Nanobody mutations at the interface with a Vibrio DUF904 protein

The target is a DUF904 domain-containing protein from Vibrio, possibly one domain of it: MDMTVVNEAQKLTKLLDDLRLLESQFNSQLNKYAMDTSENDLKERQRNSVLESLTSSIASKKEEVKTQSQVVQNLIAKI

The starting nanobody, numbered sequentially like the target, is: QVQLVESGGGLVQAGDSLRVSCAGSGFIFSDFFMGWFRQAPGKEREFVASISFTDITDYADSVRGRFTISRDNAESMMYLQMNSLKPEDTAVYYCAAINPGSPSTDGGPVKFYWGQGTQVTVSS

A model of the two together, with the target as the first chain:
């Protein structure tokens, strides 16, 4: 068995698990979303900051998934 | 331009089912988190349901088990199936699209796009 293909596929699986966790965290922030209190501007800014951080992490992870997916596809093509 | 148009609201009886729809245009539907929010008179707009671009869903506790969010990316449609409706579900229901940003574009701030809303009224 070619351990290189197995190792690279395992890396891809981890990256996909990381992405799904980030998406779940983003959904959780949306679930907590509230728009109307006298403190809404501060809470809104804090929630927006968390959402922006998660957005940046998701974008970065999607690129990692794309790159690793290509690595795995290239290795499979050599079989 | 992102455009969202809700439809399917109406007057129903407690215990009834209703499906509301959201048509999206001006964006790639599968790249966005989509969601439903609702607002009753005199109350804050509150979260109802969301669906990620990989179809991970979440629901407010008050609707979990009764409402189902889904989408059809080929038709650029999102749906909210509402079962076992209660008078407390009476509200204007808003479709939302949330762009998480992309490093290939500009990594811009989180932006919420809203539809005009569709009224759902549940009488006892």

All structures here are predicted, and every binding outcome is computed from them rather than measured.

Trial 1 combines Ile56Tyr and Pro103Tyr, which are expected to reduce affinity. In the starting binder, Ile56 in CDR2 rests against target Arg20, and Pro103 in CDR3 against target Ala59. The variant cannot be placed reliably, so crowding by either aromatic ring is only a possibility. The starting design remains the current lead.

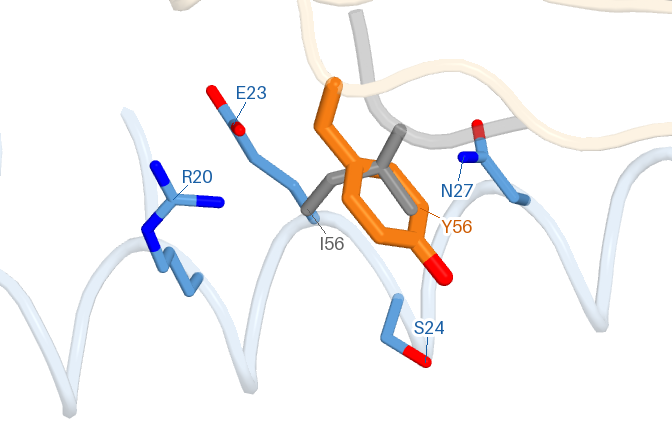
Ile56Tyr near target Arg20, Glu23, Ser24 and Asn27, with the old side chain gray, the new one orange and target residues blue. Each close-up shows one of several predicted models, with close polar atoms joined by dashes; the discussion ignores those that don't recur across predictions.

Trial 2 makes Thr105Val in CDR3, and predicted binding is improved. Neither side chain touches the target consistently, so contacts do not explain the gain. Replacing a hydroxyl with a methyl group may influence the loop's shape. This variant becomes the current lead.

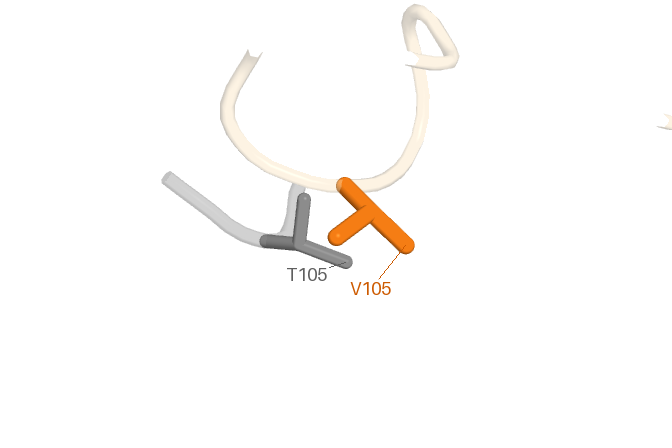
Thr105Val, with no target residue close enough to be drawn.

In trial 3, Thr54Val with Phe112Trp is computed to be strongly unfavorable. The binder's Thr54 in CDR2 hydrogen-bonds to target Glu23, and valine lacks a hydroxyl to offer that carboxylate. Its Phe112 in CDR3 lies against target Leu30, Tyr33 and Met35, where tryptophan would need more room. No dependable complex emerges, and either mutation could be responsible.

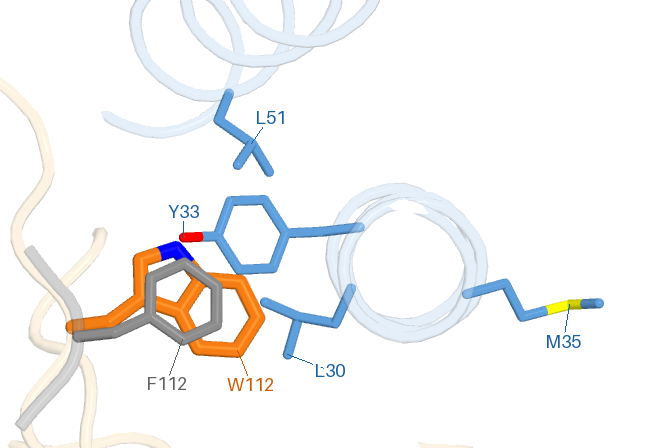
Phe112Trp beside target Leu30, Tyr33, Met35 and Leu51.

Trial 4 introduces Gly101Lys in CDR3, which is expected to reduce affinity. Glycine only grazes target Thr55 and Ala59, and lysine does little more at Thr55 and Ser56. Contacts also disappear between binder Glu44 and target Asp36, and between binder Asp58 and target Asn27. The long, charged side chain may disturb the fit without finding a partner.

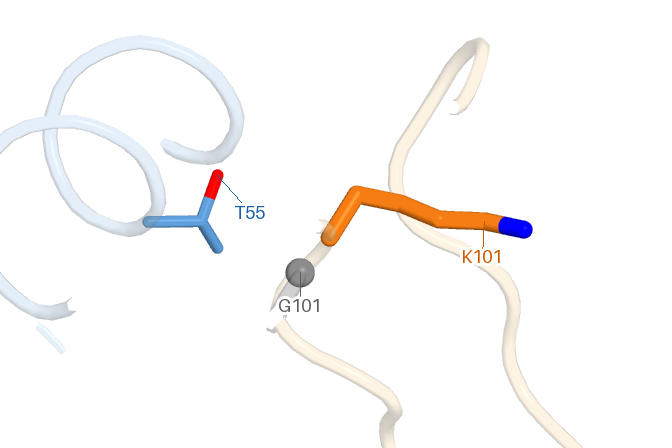
Gly101Lys beside target Thr55.

With Phe33Trp and Phe112Leu in trial 5, predicted binding is greatly reduced. The binder's Phe33 in CDR1 nestles among target Glu23, Phe26, Asn27 and Ile58. Enlarging this ring could cause crowding, while removing the ring at binder position 112 could loosen the hydrophobic contact around target Leu30. The model settles on no clear arrangement that would separate these explanations.

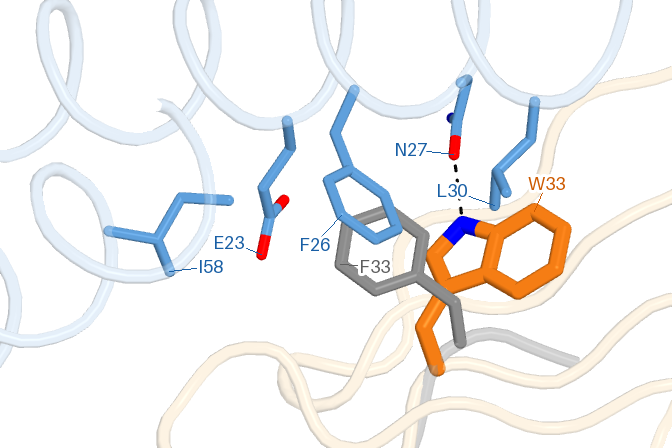
Phe33Trp among target Glu23, Phe26, Asn27, Leu30 and Ile58.

Trial 6 pairs Phe53Gln with Pro109Asn, and predicted binding is essentially unchanged. The binder's Phe53 in CDR2 leans on target Glu23, Ile58 and Lys62, which glutamine merely brushes. In CDR3, both proline and asparagine only skim target Glu52. The ring seems dispensable, unless the second mutation compensates. Neither mutation is kept.

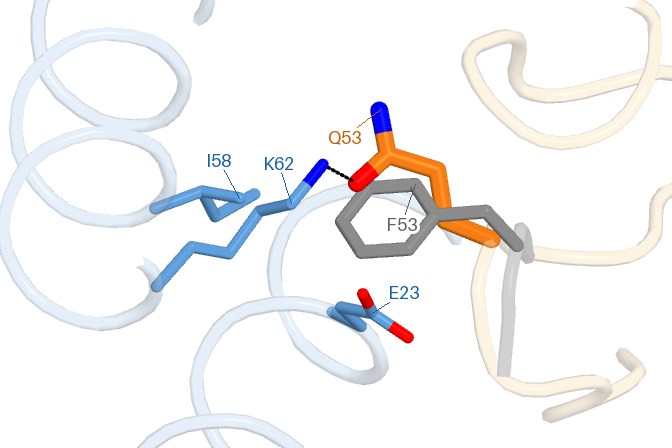
Phe53Gln near target Glu23, Ile58 and Lys62.

Lys111Pro, in trial 7, also leaves predicted binding about the same. Neither residue at this CDR3 position engages the target steadily. Contact with target Ile58 passes from binder Phe33 to Pro100, and binder Glu44 loses its contact with target Asp36. The current lead stands.

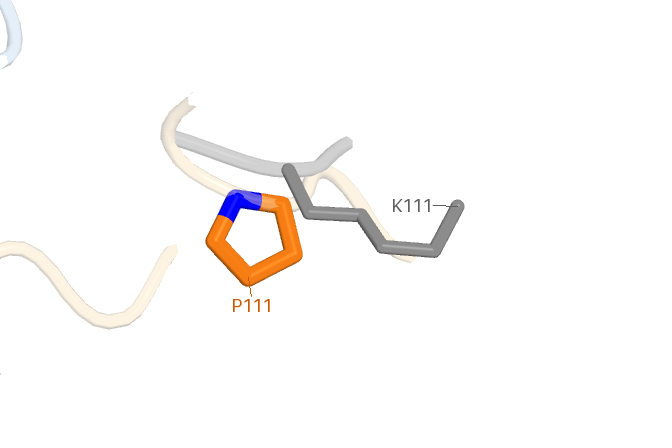
Lys111Pro, with no target residue within drawing range.

Trial 8 combines Ile56Val, Pro109Gly and Lys111Pro, which together are expected to enhance affinity. The binder's smaller Val56 preserves contacts with target Arg20 and Ser24 and a backbone hydrogen bond to Asn27, and also meets Glu23. Its Gly109 gains a backbone hydrogen bond to target Glu52, plausibly because glycine has the flexibility and amide hydrogen that proline lacks. Binder Glu44 also no longer sits near the similarly charged target Asp36. Lys111Pro was neutral alone, but individual contributions here are unresolved. All three enter the current lead.

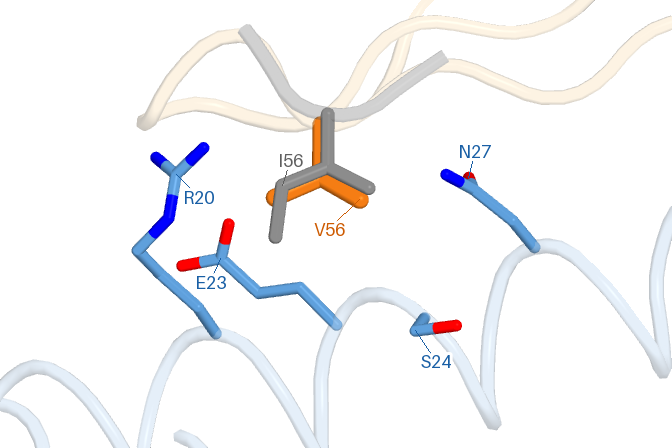
Ile56Val beside target Arg20, Glu23, Ser24 and Asn27.

In trial 9, Asp31Tyr, Pro100Tyr and Val110Phe are expected to reduce affinity sharply. The binder's Asp31 in CDR1 scarcely reaches target Lys62. In CDR3, however, Pro100 fits against target Phe26 and Thr55, and Val110 against Leu51 and Glu52. Large rings may not fit those occupied spaces, although the variant's placement is too uncertain to tell.

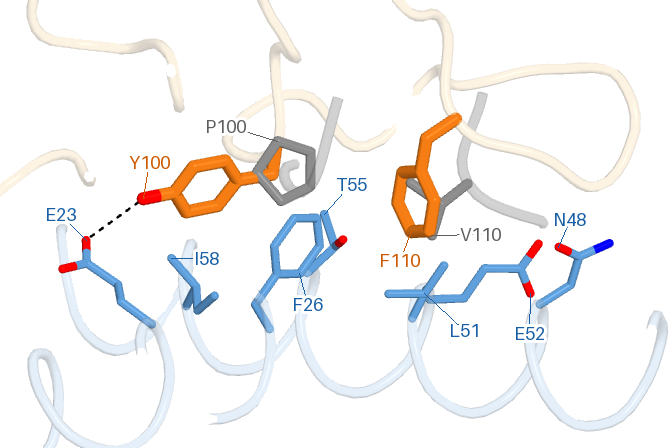
Val110Phe and Pro100Tyr with target Glu23, Phe26, Asn48, Leu51, Glu52, Thr55 and Ile58.

Trial 10 makes Pro100Val and Ser104Ala, a pair computed to be favorable. The binder's Val100 gives up proline's backbone hydrogen bond to target Thr55, but keeps touching Phe26 and Thr55 and reaches Ile58. Its Ala104 grazes target Arg45, where serine had no lasting contact, while its Phe33 loses touch with target Asn27. A compact, branched side chain may suit the nonpolar patch, though valine is not tested alone. Both mutations join the current lead.

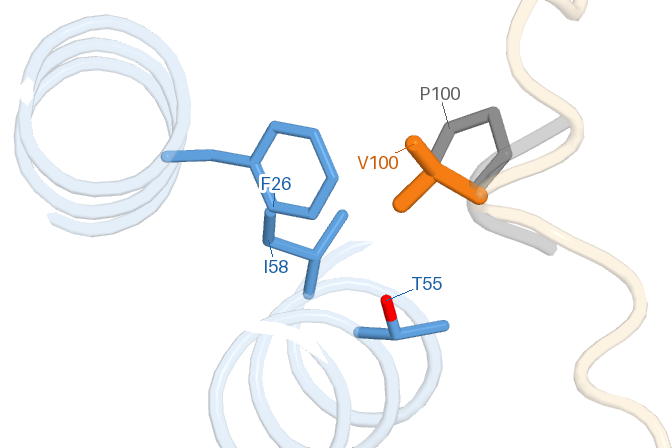
Pro100Val against target Phe26, Thr55 and Ile58.

Trial 11 makes Phe112Trp alone, and predicted binding is reduced. By now the binder's Phe112 touches target Leu30, Met35 and Gln46 and pairs backbone to backbone with Glu44. Tryptophan retains only Leu30. Backbone hydrogen bonds from binder Gly107 and Val110 to target Arg47 and Gln46, respectively, also vanish. The larger ring seems harder to accommodate beside this target strand.

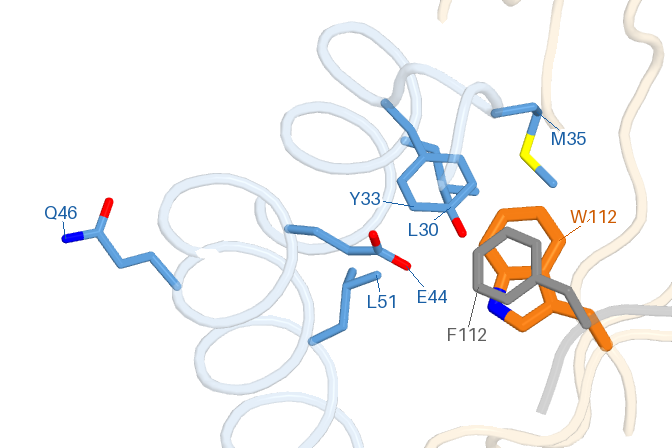
Phe112Trp near target Leu30, Tyr33, Met35, Glu44, Gln46 and Leu51.

Ser50Phe and Ser52Asn, in trial 12, are computed to be highly unfavorable. These CDR2 serines hydrogen-bond to target Asn27 and Glu23, respectively. Phenylalanine cannot replace such a bond, and asparagine places its polar group farther out. Small hydroxyl side chains probably suit this surface, but no convincing complex is obtained.

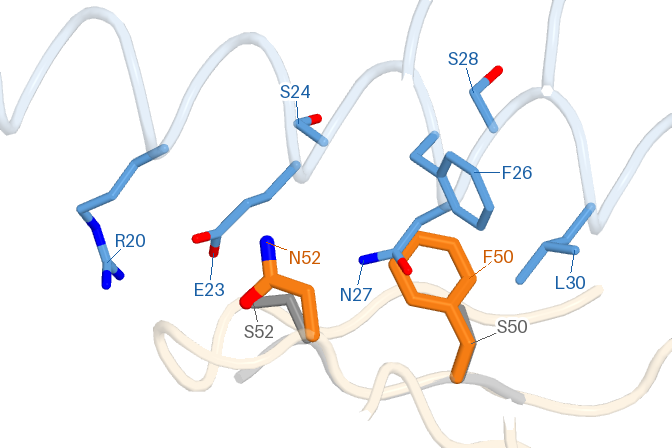
Ser52Asn and Ser50Phe laid onto the earlier design's pose, near target Arg20, Glu23, Phe26, Asn27 and Leu30.

With Asp55Gly and Gly107Arg in trial 13, predicted binding is improved. The binder's Gly55 in CDR2 lightly touches target Arg20, whereas aspartate had no consistent partner, and binder Asp58 gains contact with target Asn31. In CDR3, Arg107 loses glycine's backbone hydrogen bond to target Arg47 and brings positive charge near Arg45 and Arg47. That would ordinarily be repulsive, so the contacts explain the gain poorly. Both mutations pass into the current lead.

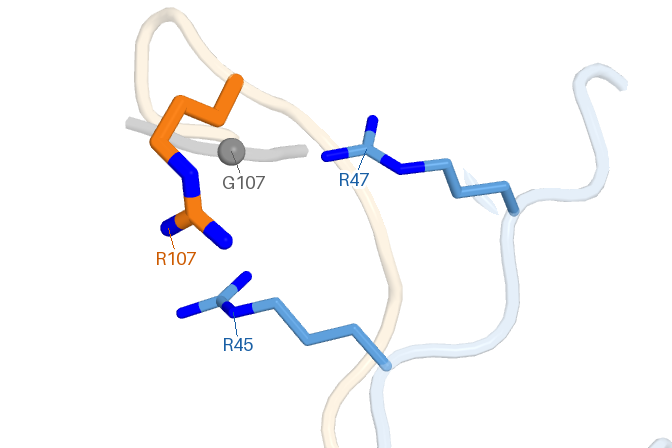
Gly107Arg near target Arg45 and Arg47.

Trial 14 introduces Thr54Ser and Thr57Tyr in CDR2, leaving predicted binding largely unchanged. The binder's Ser54 loses threonine's hydrogen bonds to target Arg20 but keeps one to Glu23, suggesting that the latter matters more. Its Tyr57, like threonine, only skims target Asn27. Neither is retained.

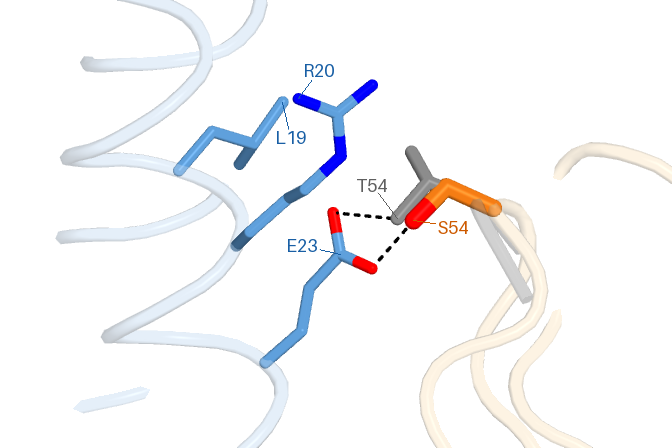
Thr54Ser beside target Leu19, Arg20 and Glu23.

For Phe33Gln, Ser50Glu and Ile51Leu in trial 15, predicted binding is severely reduced. The binder loses the ring that meets target Glu23 and Phe26, and a longer, charged side chain replaces the serine bonded to target Asn27. Its Ile51 has only marginal contact with that asparagine. The first two mutations are the likelier causes, but the variant has no reliable placement.

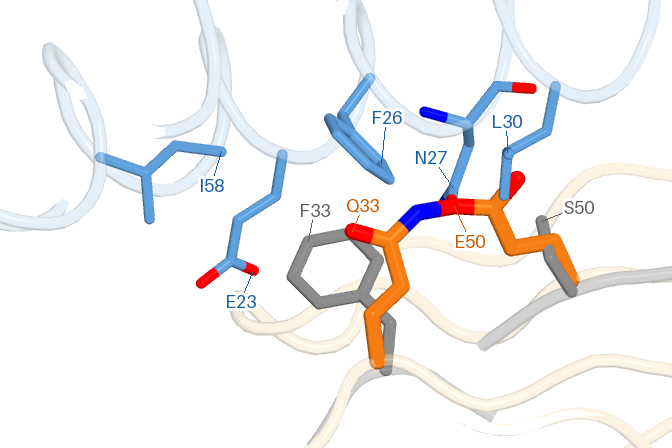
Phe33Gln and Ser50Glu laid onto the earlier design's pose, near target Glu23, Phe26, Asn27, Leu30 and Ile58.

In trial 16, Tyr59Thr with Gly109Asp is computed to be unfavorable. The binder's CDR2 loses the backbone hydrogen bond from position 59 to target Asn31. Its Asp109 bonds to target Asn48 but forfeits glycine's backbone bonds to Arg45 and Glu52, and neighboring Gly108 also releases target Arg45. These losses plausibly outweigh the new bond.

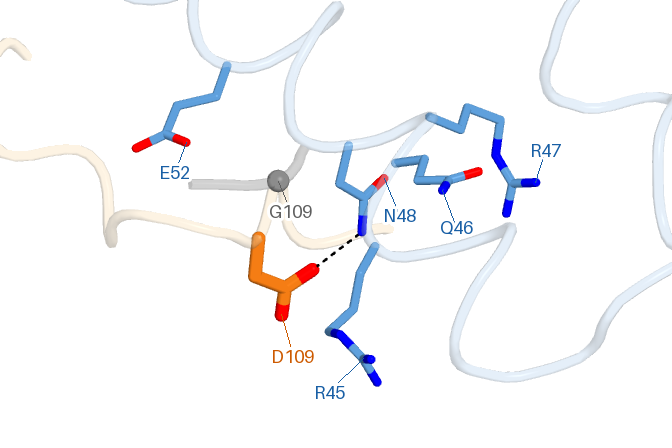
Gly109Asp near target Arg45, Gln46, Arg47, Asn48 and Glu52.

Trial 17 combines Pro103Asp and Phe112Trp, which are expected to reduce affinity. The binder's Asp103 loses proline's contact with target Ala59, whose methyl group offers a charge no partner, and its Val100 loses target Ile58. This time Trp112 preserves phenylalanine's contacts and adds target Tyr33, so lost contacts cannot be a general explanation for tryptophan's poor showing. The current lead stands.

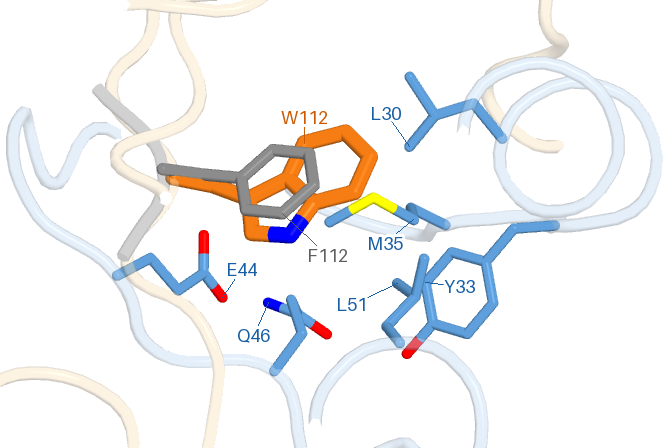
Phe112Trp among target Leu30, Tyr33, Met35, Glu44, Gln46 and Leu51.

The best design overall comes from trial 13 and carries Asp55Gly, Ile56Val, Pro100Val, Ser104Ala, Thr105Val, Gly107Arg, Pro109Gly and Lys111Pro. Its predicted binding is greatly improved over the start, with moderate confidence in the modelled interface. Its sequence is: QVQLVESGGGLVQAGDSLRVSCAGSGFIFSDFFMGWFRQAPGKEREFVASISFTGVTDYADSVRGRFTISRDNAESMMYLQMNSLKPEDTAVYYCAAINVGSPAVDRGGVPFYWGQGTQVTVSS

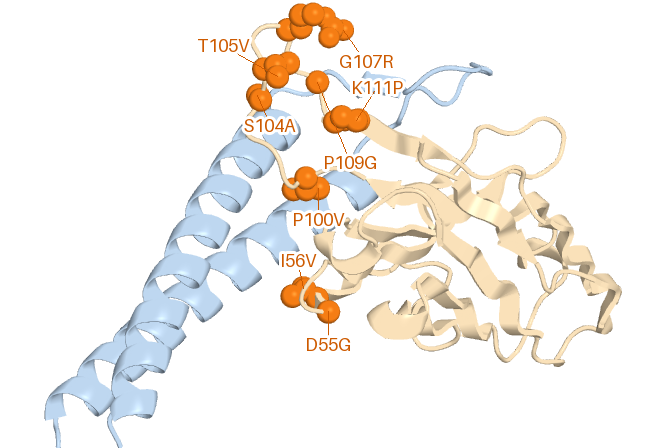
The final complex, with the target pale blue, the binder pale orange and side chains that differ from the start as orange spheres.

The predictions favor a binder that covers the target's hydrophobic patches with side chains of closely matched size. Binder Phe33, Ile98 and Val100 gather around target Phe26, Phe47 and Phe112 meet target Leu30, and Val110 lies against target Leu51. Along the polar side of the target helix, small hydroxyl side chains are favored at binder positions 50, 52 and 54, facing target Asn27 and Glu23, with compact valine at 56 and Asp58 bonding to target Asn31. Glycines at binder positions 108 and 109 appear to help CDR3 lay its backbone along the target strand from Glu44 to Gln46.

The predictions argue against tryptophan at binder position 112 and lysine at 101. Less certainly, because these mutations came in combinations, they disfavor replacing binder Phe33, enlarging the CDR2 serines, adding aromatic bulk at 56, 100, 103 or 110, and placing aspartate at 103 or 109.